Target, a CHRD domain-containing protein from a Balneolaceae bacterium (possibly a single domain): MKKITIAFTLSFIISMAGFGQATYNVALTGIEHVPPVGTPAFGNLEVWFDSDTLYVRGTFTDLVGQYWAGHIHFGEPGKTGNRLFRLKADLNENQREGSFHESENKFALRPAQRQALRNGNLYIVISSHRHQMGEIRGQIPRM

Starting minibinder, 65 residues: SRFARYFSSGDSAAGFALLKRLMAEHPELVNDPGFVEVHKRFRRQGSLSAEDARYLEELARKLEQ

Here is the predicted structure of the unmutated complex.
Amino acid sequence: MKKITIAFTLSFIISMAGFGQATYNVALTGIEHVPPVGTPAFGNLEVWFDSDTLYVRGTFTDLVGQYWAGHIHFGEPGKTGNRLFRLKADLNENQREGSFHESENKFALRPAQRQALRNGNLYIVISSHRHQMGEIRGQIPRM
Amino acid sequence: SRFARYFSSGDSAAGFALLKRLMAEHPELVNDPGFVEVHKRFRRQGSLSAEDARYLEELARKLEQ
Repeated sequence: MKKITIAFTLSFIISMAGFGQATYNVALTGIEHVPPVGTPAFGNLEVWFDSDTLYVRGTFTDLVGQYWAGHIHFGEPGKTGNRLFRLKADLNENQREGSFHESENKFALRPAQRQALRNGNLYIVISSHRHQMGEIRGQIPRM
Repeated sequence: SRFARYFSSGDSAAGFALLKRLMAEHPELVNDPGFVEVHKRFRRQGSLSAEDARYLEELARKLEQ
């Protein structure tokens, strides 16, 4: 929310969202997709867990095709797994960029899903009409 | 500002723009180990070292020939 400094590592920076709630930054890139996707697209998301609920907000830009879907999946870094939740995006006019709002992207986790979050075994994918199996991906850090 | 703190002014903004341009123009670079490592370092650090910037500029020049 506020401070920009020299350099950020997404894994090591904790931002405060609202009233003392820690958030974790999640960058979505084609490099992180499995298999990797050559794309200029980039997602800049924040994720946090409060009580039993996982929240997602942020933006994405420069999809090479129109937005198809966003999902949270089970999966270790570098692996693939089942879809768990569908994200809801607000799209711009060309549908190649958009945003997620936490009011529409909150997910109550069951015990196995909570354990996957603790283990860093959840990831986010955005797909587009040009890459329907996924264009950009980012791993949700352990929480 | 909302989520823009991944990229500061100056060299970081120029580096991010170059990475995006290279991926847009040459998506096959996803298979180039040197490019992939620079991209991952940039994602982790939020900035581009002078060495990595020189690497990307050299790569861009070579691909335009």

The site spanned a strand surface bearing target Ala27, Thr29, Phe42 and Asn44, a helical turn with Ile31 and Glu32, and a loop from Pro36 to Pro40, near Asp62. The binder met it mainly through its first four helices. All structures and binding changes here were computed by a model that judged predicted interfaces, and none was measured. Each round mutated the incumbent, the best design so far, and was compared with it.

Round 1, Phe3Trp + Phe16Tyr + Val36Ala, was predicted to bind more weakly. In helix 1, Phe3 had packed against target Glu46 and made a backbone hydrogen bond to Asn44, whereas tryptophan found no stable partner. Tyr16 and Ala36 kept their positions' contacts with target Phe42 and Ile31, but the binder shifted and its Phe7 left Phe42. Loosening of helix 1 may have contributed. The starting design remained the incumbent.

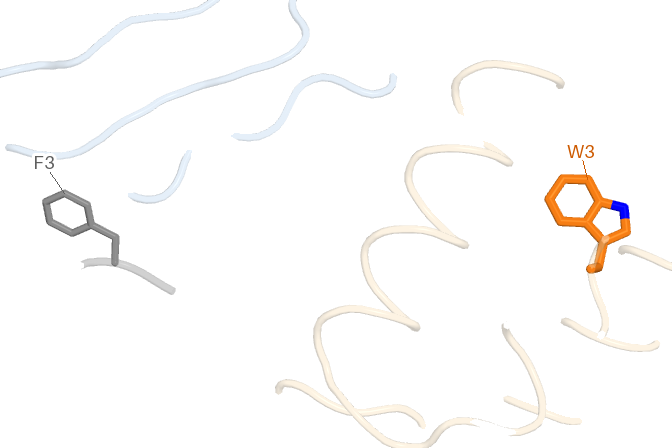
Phe3Trp, with the old binder overlaid on the new pose and no target residue near enough to draw; close-ups show old side chains in gray, new ones in orange and target residues in blue. Only one of the repeated predictions is pictured each time, with dashes for its possible hydrogen bonds; a bond that most other predictions lack is treated as absent in the text.

Round 2, Arg2Phe + Tyr6Gln, was predicted to bind more tightly and became the incumbent. Neither residue at position 2 held a steady contact. Tyr6 had rested on target Leu10, while Gln6 only grazed Asn44. The pose moved and binder Arg43 reached target Thr29, but the contacts of the two mutated residues did not explain the gain.

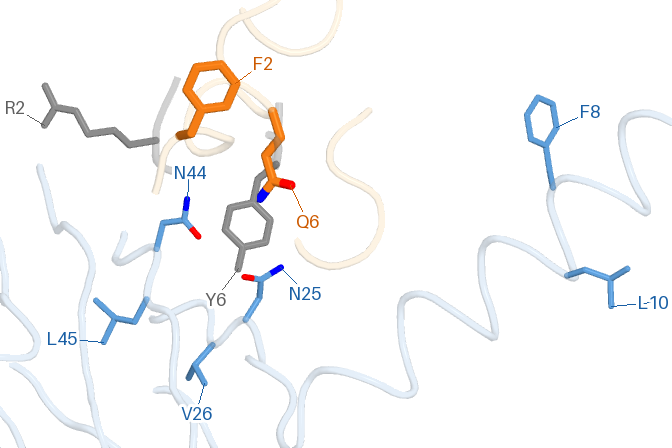
Tyr6Gln and Arg2Phe with target Phe8, Leu10, Asn25, Val26, Asn44 and Leu45.

Round 3 tried Val30Ala + His39Phe, and predicted binding weakened. Shortening Val30 in helix 3 kept target Pro36 but gave up Ile31. Phe39 in helix 4 covered target Thr29 and Ile31 just as histidine had, so the more hydrophobic ring won no new partner. Binder Arg43 also slipped off target Ala27 and Thr29. Both mutations were dropped.

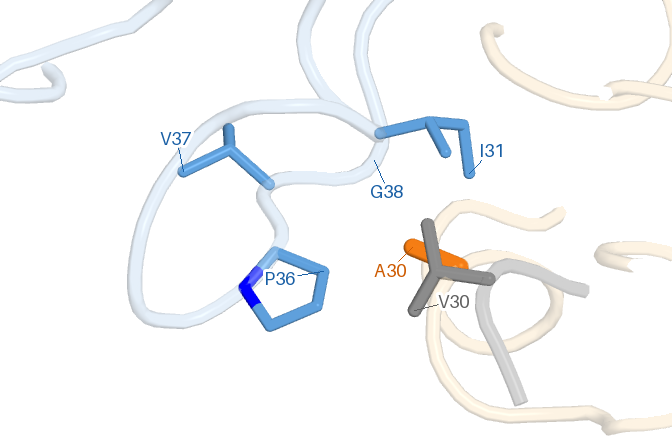
Val30Ala with target Ile31, Pro36, Val37 and Gly38.

Round 4, Ser8Arg + Phe16Leu + Lys20Arg, was predicted to bind far more weakly and was discarded. Position 8 stayed out of contact, and Leu16 still met target Phe42. Arg20 in helix 2 kept lysine's salt bridge to target Asp62, adding hydrogen bonds to Thr61 and the Pro40 backbone and packing on Phe42. Binder Arg43 lost its salt bridge to target Glu32, but the contacts gave no clear reason for so large a fall.

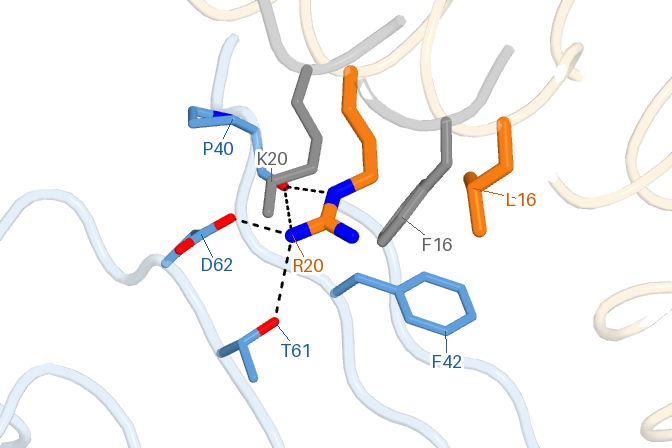
Lys20Arg and Phe16Leu with target Pro40, Phe42, Thr61 and Asp62.

In round 5, Met23Leu left predicted binding essentially unchanged. Methionine in helix 2 had lain across target Gly38 and Thr39, and the shorter leucine touched only Thr39. Either hydrophobic side chain apparently suited this part of the loop. The incumbent stayed.

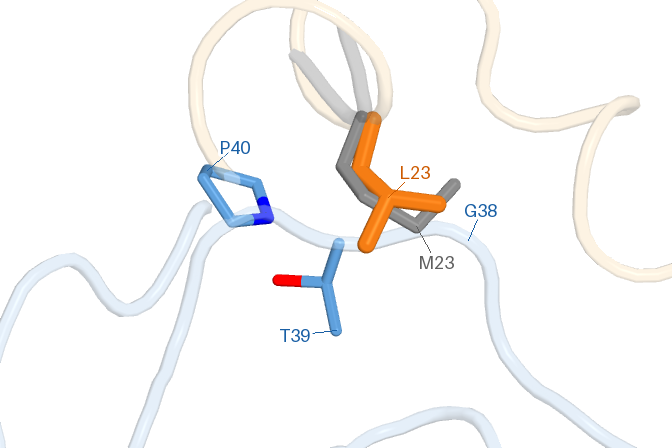
Met23Leu with target Gly38, Thr39 and Pro40.

Round 6, Pro27Asn + Phe35Ser, gave a variant predicted to bind much more weakly, and it was set aside. It could not be placed reliably on the target. Pro27 had sat against target Gly38, where the absence of a side chain lets a compact ring approach closely. Phe35 had no steady target contact but may have supported the binder's fold, so either loss could have mattered.

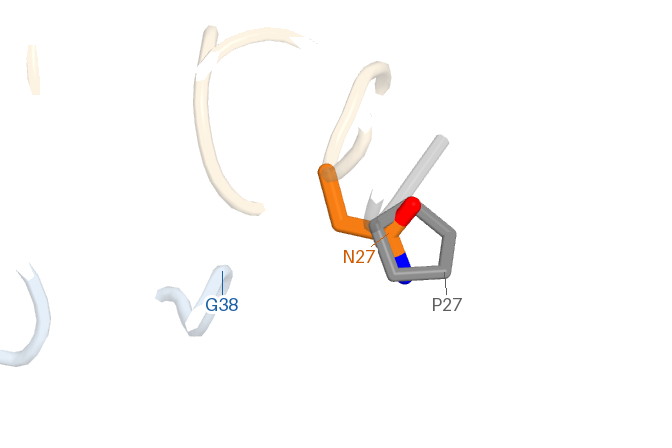
Pro27Asn with target Gly38.

Round 7, Gln6Ser + Pro27Trp, was also predicted to bind far more weakly and was dropped. Again no dependable pose emerged. Gln6 had only brushed target Asn44, which made the loss of proline against Gly38 the likelier cause, though it was not tested alone.

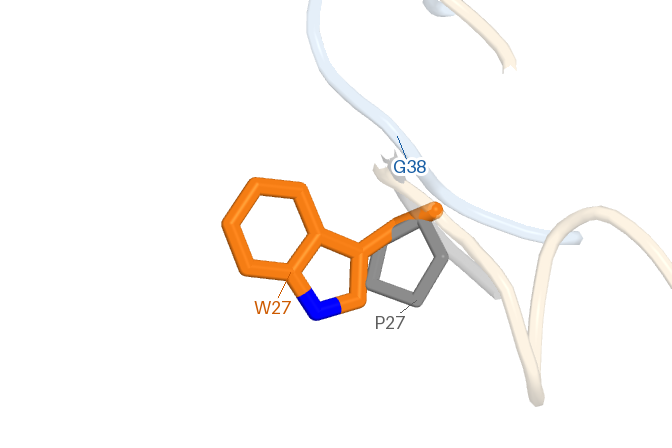
Pro27Trp with target Gly38, the variant overlaid on the earlier pose.

Round 8 combined Lys20Arg + Val30Ala + Lys40Arg and was predicted to bind more weakly. Arg20 kept the salt bridge to target Asp62 and reached Phe42 and the Pro40 backbone. Ala30 exchanged target Ile31 for Val37, while Arg40 only skimmed Ile31, Glu32 and Pro36, where lysine had packed on Ile31. Thinner coverage of that isoleucine, along with binder Phe7 leaving target Phe42, may have outweighed the gains. Nothing was kept.

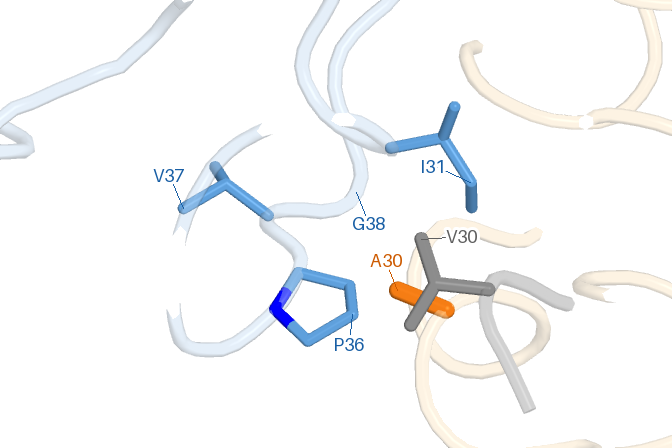
Val30Ala with target Ile31, Pro36, Val37 and Gly38.

With Phe3Met + Phe16Tyr + Val36Thr in round 9, predicted binding was much weaker, and the incumbent stood. Met3 lost even phenylalanine's faint touch on target Asn44. Tyr16 and Thr36 still met target Phe42 and Ile31, but each brought a hydroxyl to a hydrophobic partner without a new hydrogen bond to the target, a plausible cost. As in round 1, binder Phe7 came off Phe42.

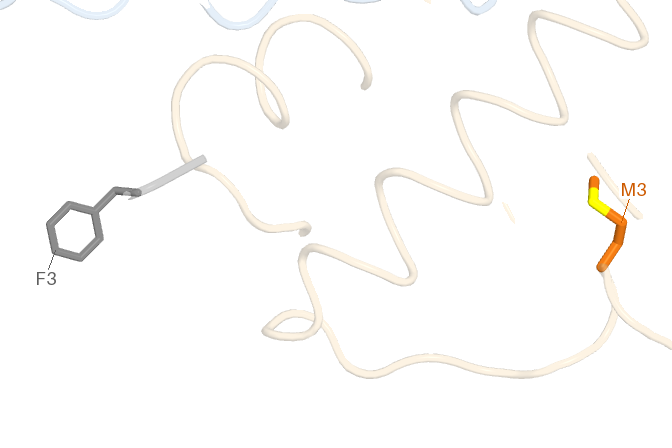
Phe3Met, with the old binder overlaid on the new pose and no target residue near enough to draw.

Round 10, Lys20Val + Pro27His, was predicted to bind far more weakly and was rejected. No trustworthy pose was found. Valine could not replace lysine's salt bridge to target Asp62, and histidine removed the proline that had rested on Gly38. The two effects could not be separated.

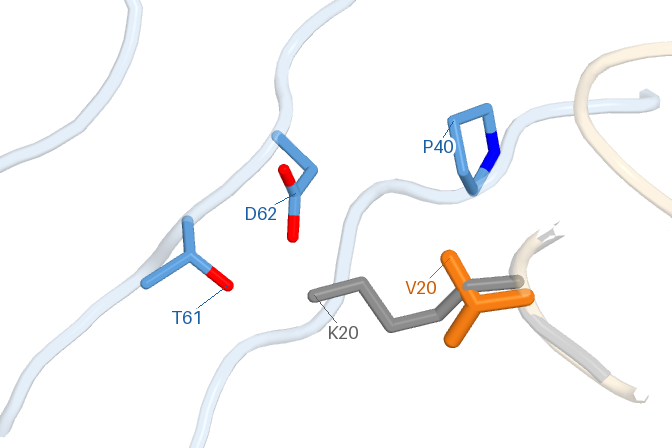
Lys20Val with target Pro40, Thr61 and Asp62, the variant overlaid on the earlier pose.

In round 11, Arg43Met alone gave tighter predicted binding and a new incumbent. Arginine in helix 4 had contacted target Ala27 and Thr29 and formed a salt bridge with Glu32. Methionine gave up that bridge, kept Thr29 and reached Phe42, while binder Met23 settled onto target Ile31. A flexible, uncharged side chain seemed to suit this largely nonpolar strand surface better than a charge did.

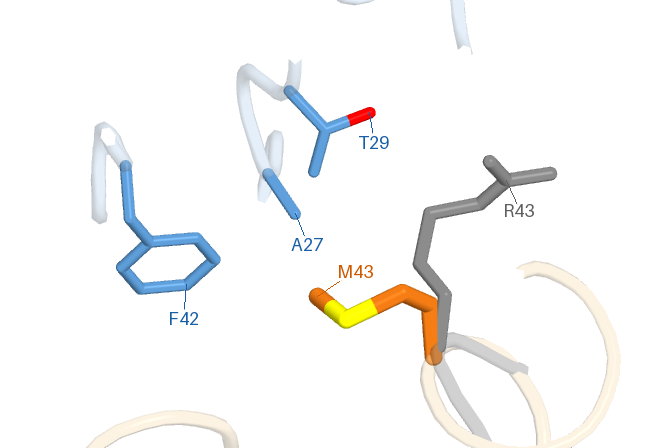
Arg43Met with target Ala27, Thr29 and Phe42, the old binder overlaid on the new pose.

Round 12, Phe2Leu + Arg5Leu + Lys20Tyr, was predicted to bind much more weakly and went no further. Phe2 had by now been packing on target Ile13, and leucine moved to Glu46, while Leu5 lost arginine's marginal touch on Ile13. Tyr20 still packed on target Pro40 and Asp62, but offered Asp62 a neutral hydrogen bond in place of a salt bridge. The lost charge probably contributed, and binder Phe7 also left target Phe42.

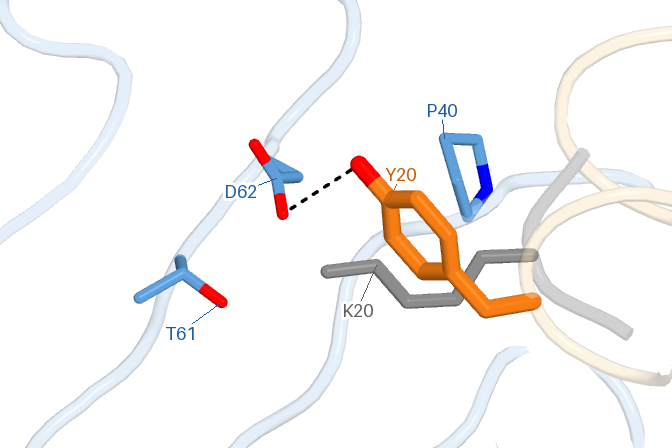
Lys20Tyr with target Pro40, Thr61 and Asp62.

Round 13, Lys20Arg + Met23Leu + Val30Ala, was predicted to bind more tightly, and all three were carried forward. Arg20 preserved the contact with target Pro40 and the salt bridge to Asp62. Leu23 released target Gly38 but held Thr39 and Ile31, and Ala30 traded Ile31 for Val37 while keeping Pro36. Each mutation had appeared earlier without benefit. With Met43 present and position 23 covering Ile31, the smaller residue at 30 may have become affordable.

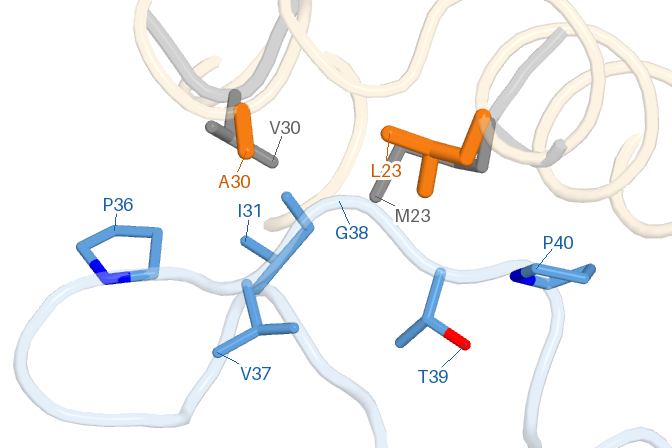
Met23Leu and Val30Ala with target Ile31 and the Pro36 to Pro40 loop.

Round 14 introduced Leu23Pro + Pro27Ile + His39Asn, which was predicted to bind far more weakly and was discarded. Pro23, liable to distort helix 2, lost target Ile31 and only brushed Gly38 and Thr39. Ile27 spread over target Pro36, Val37 and Gly38, and Asn39 swapped packing on Thr29 and Ile31 for a hydrogen bond to Glu32. Binder Val36 left Ile31 too, and although Ala30 and Phe35 moved onto it, the new contacts apparently did not compensate.

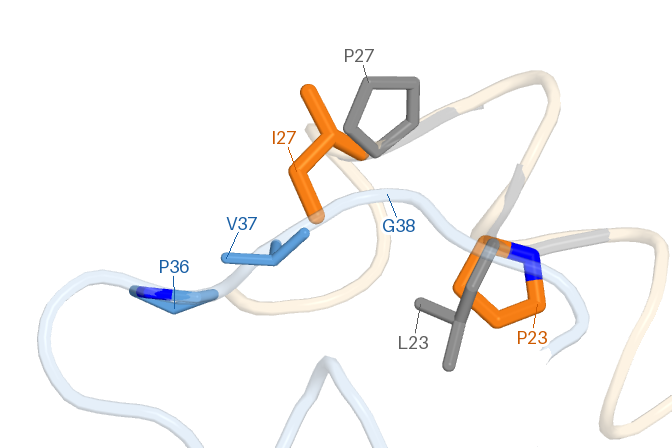
Pro27Ile and Leu23Pro with target Pro36, Val37 and Gly38, the old binder overlaid on the new pose.

Round 15, Phe16Leu + Lys40Arg + Glu57Asp, was predicted to bind more tightly and took over as incumbent. Leu16 stayed on target Phe42, and position 57 in helix 5 made no steady contact before or after. Arg40 kept lysine's packing on target Ile31 and added a hydrogen bond to its backbone and a salt bridge to Glu32. Binder Arg20 gained target Phe42 and a hydrogen bond to Thr61. Unlike in round 8, Arg40 was fully engaged, perhaps because Arg43 no longer occupied Glu32, though no mutation could be credited alone.

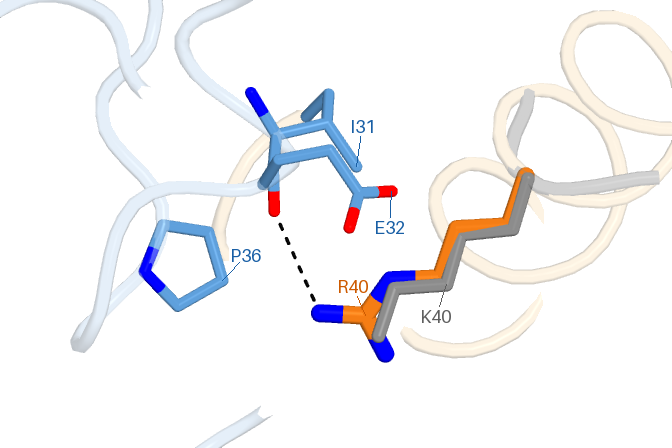
Lys40Arg with target Ile31, Glu32 and Pro36.

Round 16, Leu23Ile + Gln45Asp, weakened predicted binding and was not kept. Ile23 held target Ile31 but moved from Thr39 to Gly38, and Asp45 only grazed Thr9 from a previously unengaged position. Despite new contacts along helix 4, binder Arg20 lost its packing on target Pro40 and its hydrogen bonds to that backbone and Thr61. Isoleucine's branching close to the backbone may have altered how helix 2 sat.

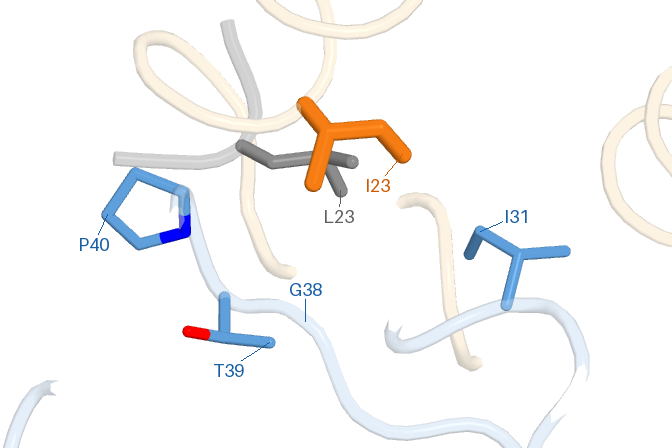
Leu23Ile with target Ile31, Gly38, Thr39 and Pro40.

Round 17, Leu23Arg + Ala24Tyr + Val36His, was predicted to bind far more weakly and was dropped. The variant had no reliable pose. Leu23 and Val36 had both packed on target Ile31, and Ala24 on Pro40. Larger, more polar side chains probably fitted these close hydrophobic contacts poorly.

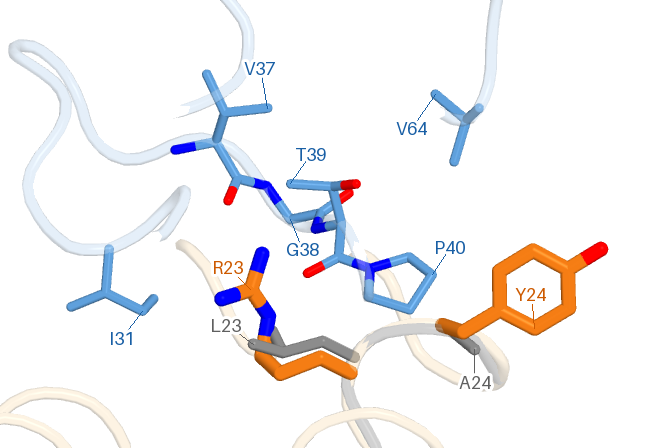
Leu23Arg and Ala24Tyr with target Ile31, Val37 to Pro40, and Val64, the variant overlaid on the earlier pose.

In round 18, Phe3Trp + Ala30Thr + Arg44Phe was predicted to bind much more weakly, leaving the incumbent in place. Phe3 had come to lie across target Asn25, Ala27, Phe42 and Asn44, with a backbone hydrogen bond to Asn25. Tryptophan lost that bond and packed only on Asn25 and Val26. Thr30 kept target Pro36 and Val37, and Phe44 met Thr9 where arginine had grazed Ala7. The poorer fit at position 3 was the likeliest explanation.

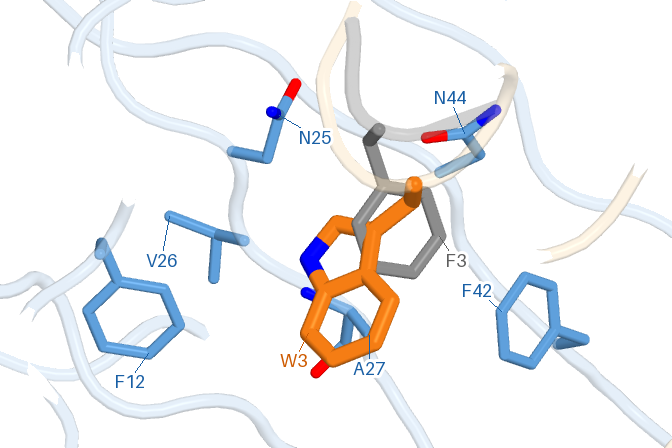
Phe3Trp with target Phe12, Asn25, Val26, Ala27, Phe42 and Asn44.

The best design came from round 15 and was predicted to bind far more tightly than the start, with a confidently modelled interface. It carried Arg2Phe + Tyr6Gln + Phe16Leu + Lys20Arg + Met23Leu + Val30Ala + Lys40Arg + Arg43Met + Glu57Asp.

Final sequence: SFFARQFSSGDSAAGLALLRRLLAEHPELANDPGFVEVHRRFMRQGSLSAEDARYLDELARKLEQ

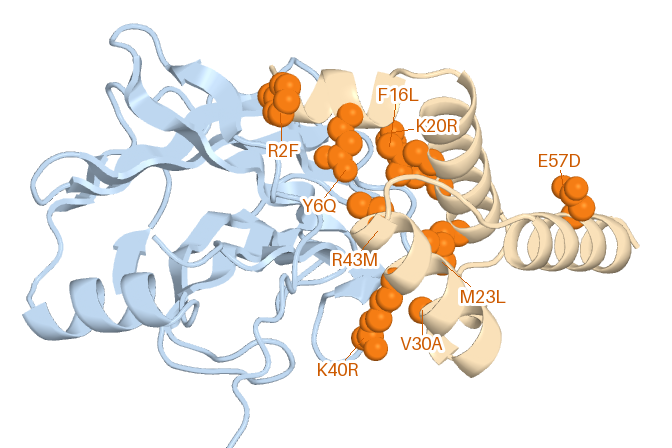
The final complex, with the target pale blue, the binder pale orange and side chains that differ from the start as orange spheres.

The predictions favored hydrophobic coverage of target Phe42 and Ile31, flanked by positive charges. Binder Phe3, Leu16 and Met43 gathered on Phe42, and the change from arginine to methionine at 43 was the one gain traced to a single mutation. Leu23, Val36 and His39 covered Ile31, while compact Ala24, Pro27 and Ala30 fitted the target's Pro36 to Pro40 loop. Long basic side chains served at the edges, with binder Arg20 pairing with target Asp62 and Arg40 with Glu32.

The predictions disfavored variants that replaced Phe3 or Pro27, removed the charge at 20, put tyrosine at 16, or placed polar residues at 23 or 36, although all these changes came with others. Proline and isoleucine at 23 also appeared only in weaker predicted binders. Context mattered as well: Leu16, Arg20, Ala30 and Arg40 each appeared in a losing combination before joining a favored one on the Met43 background.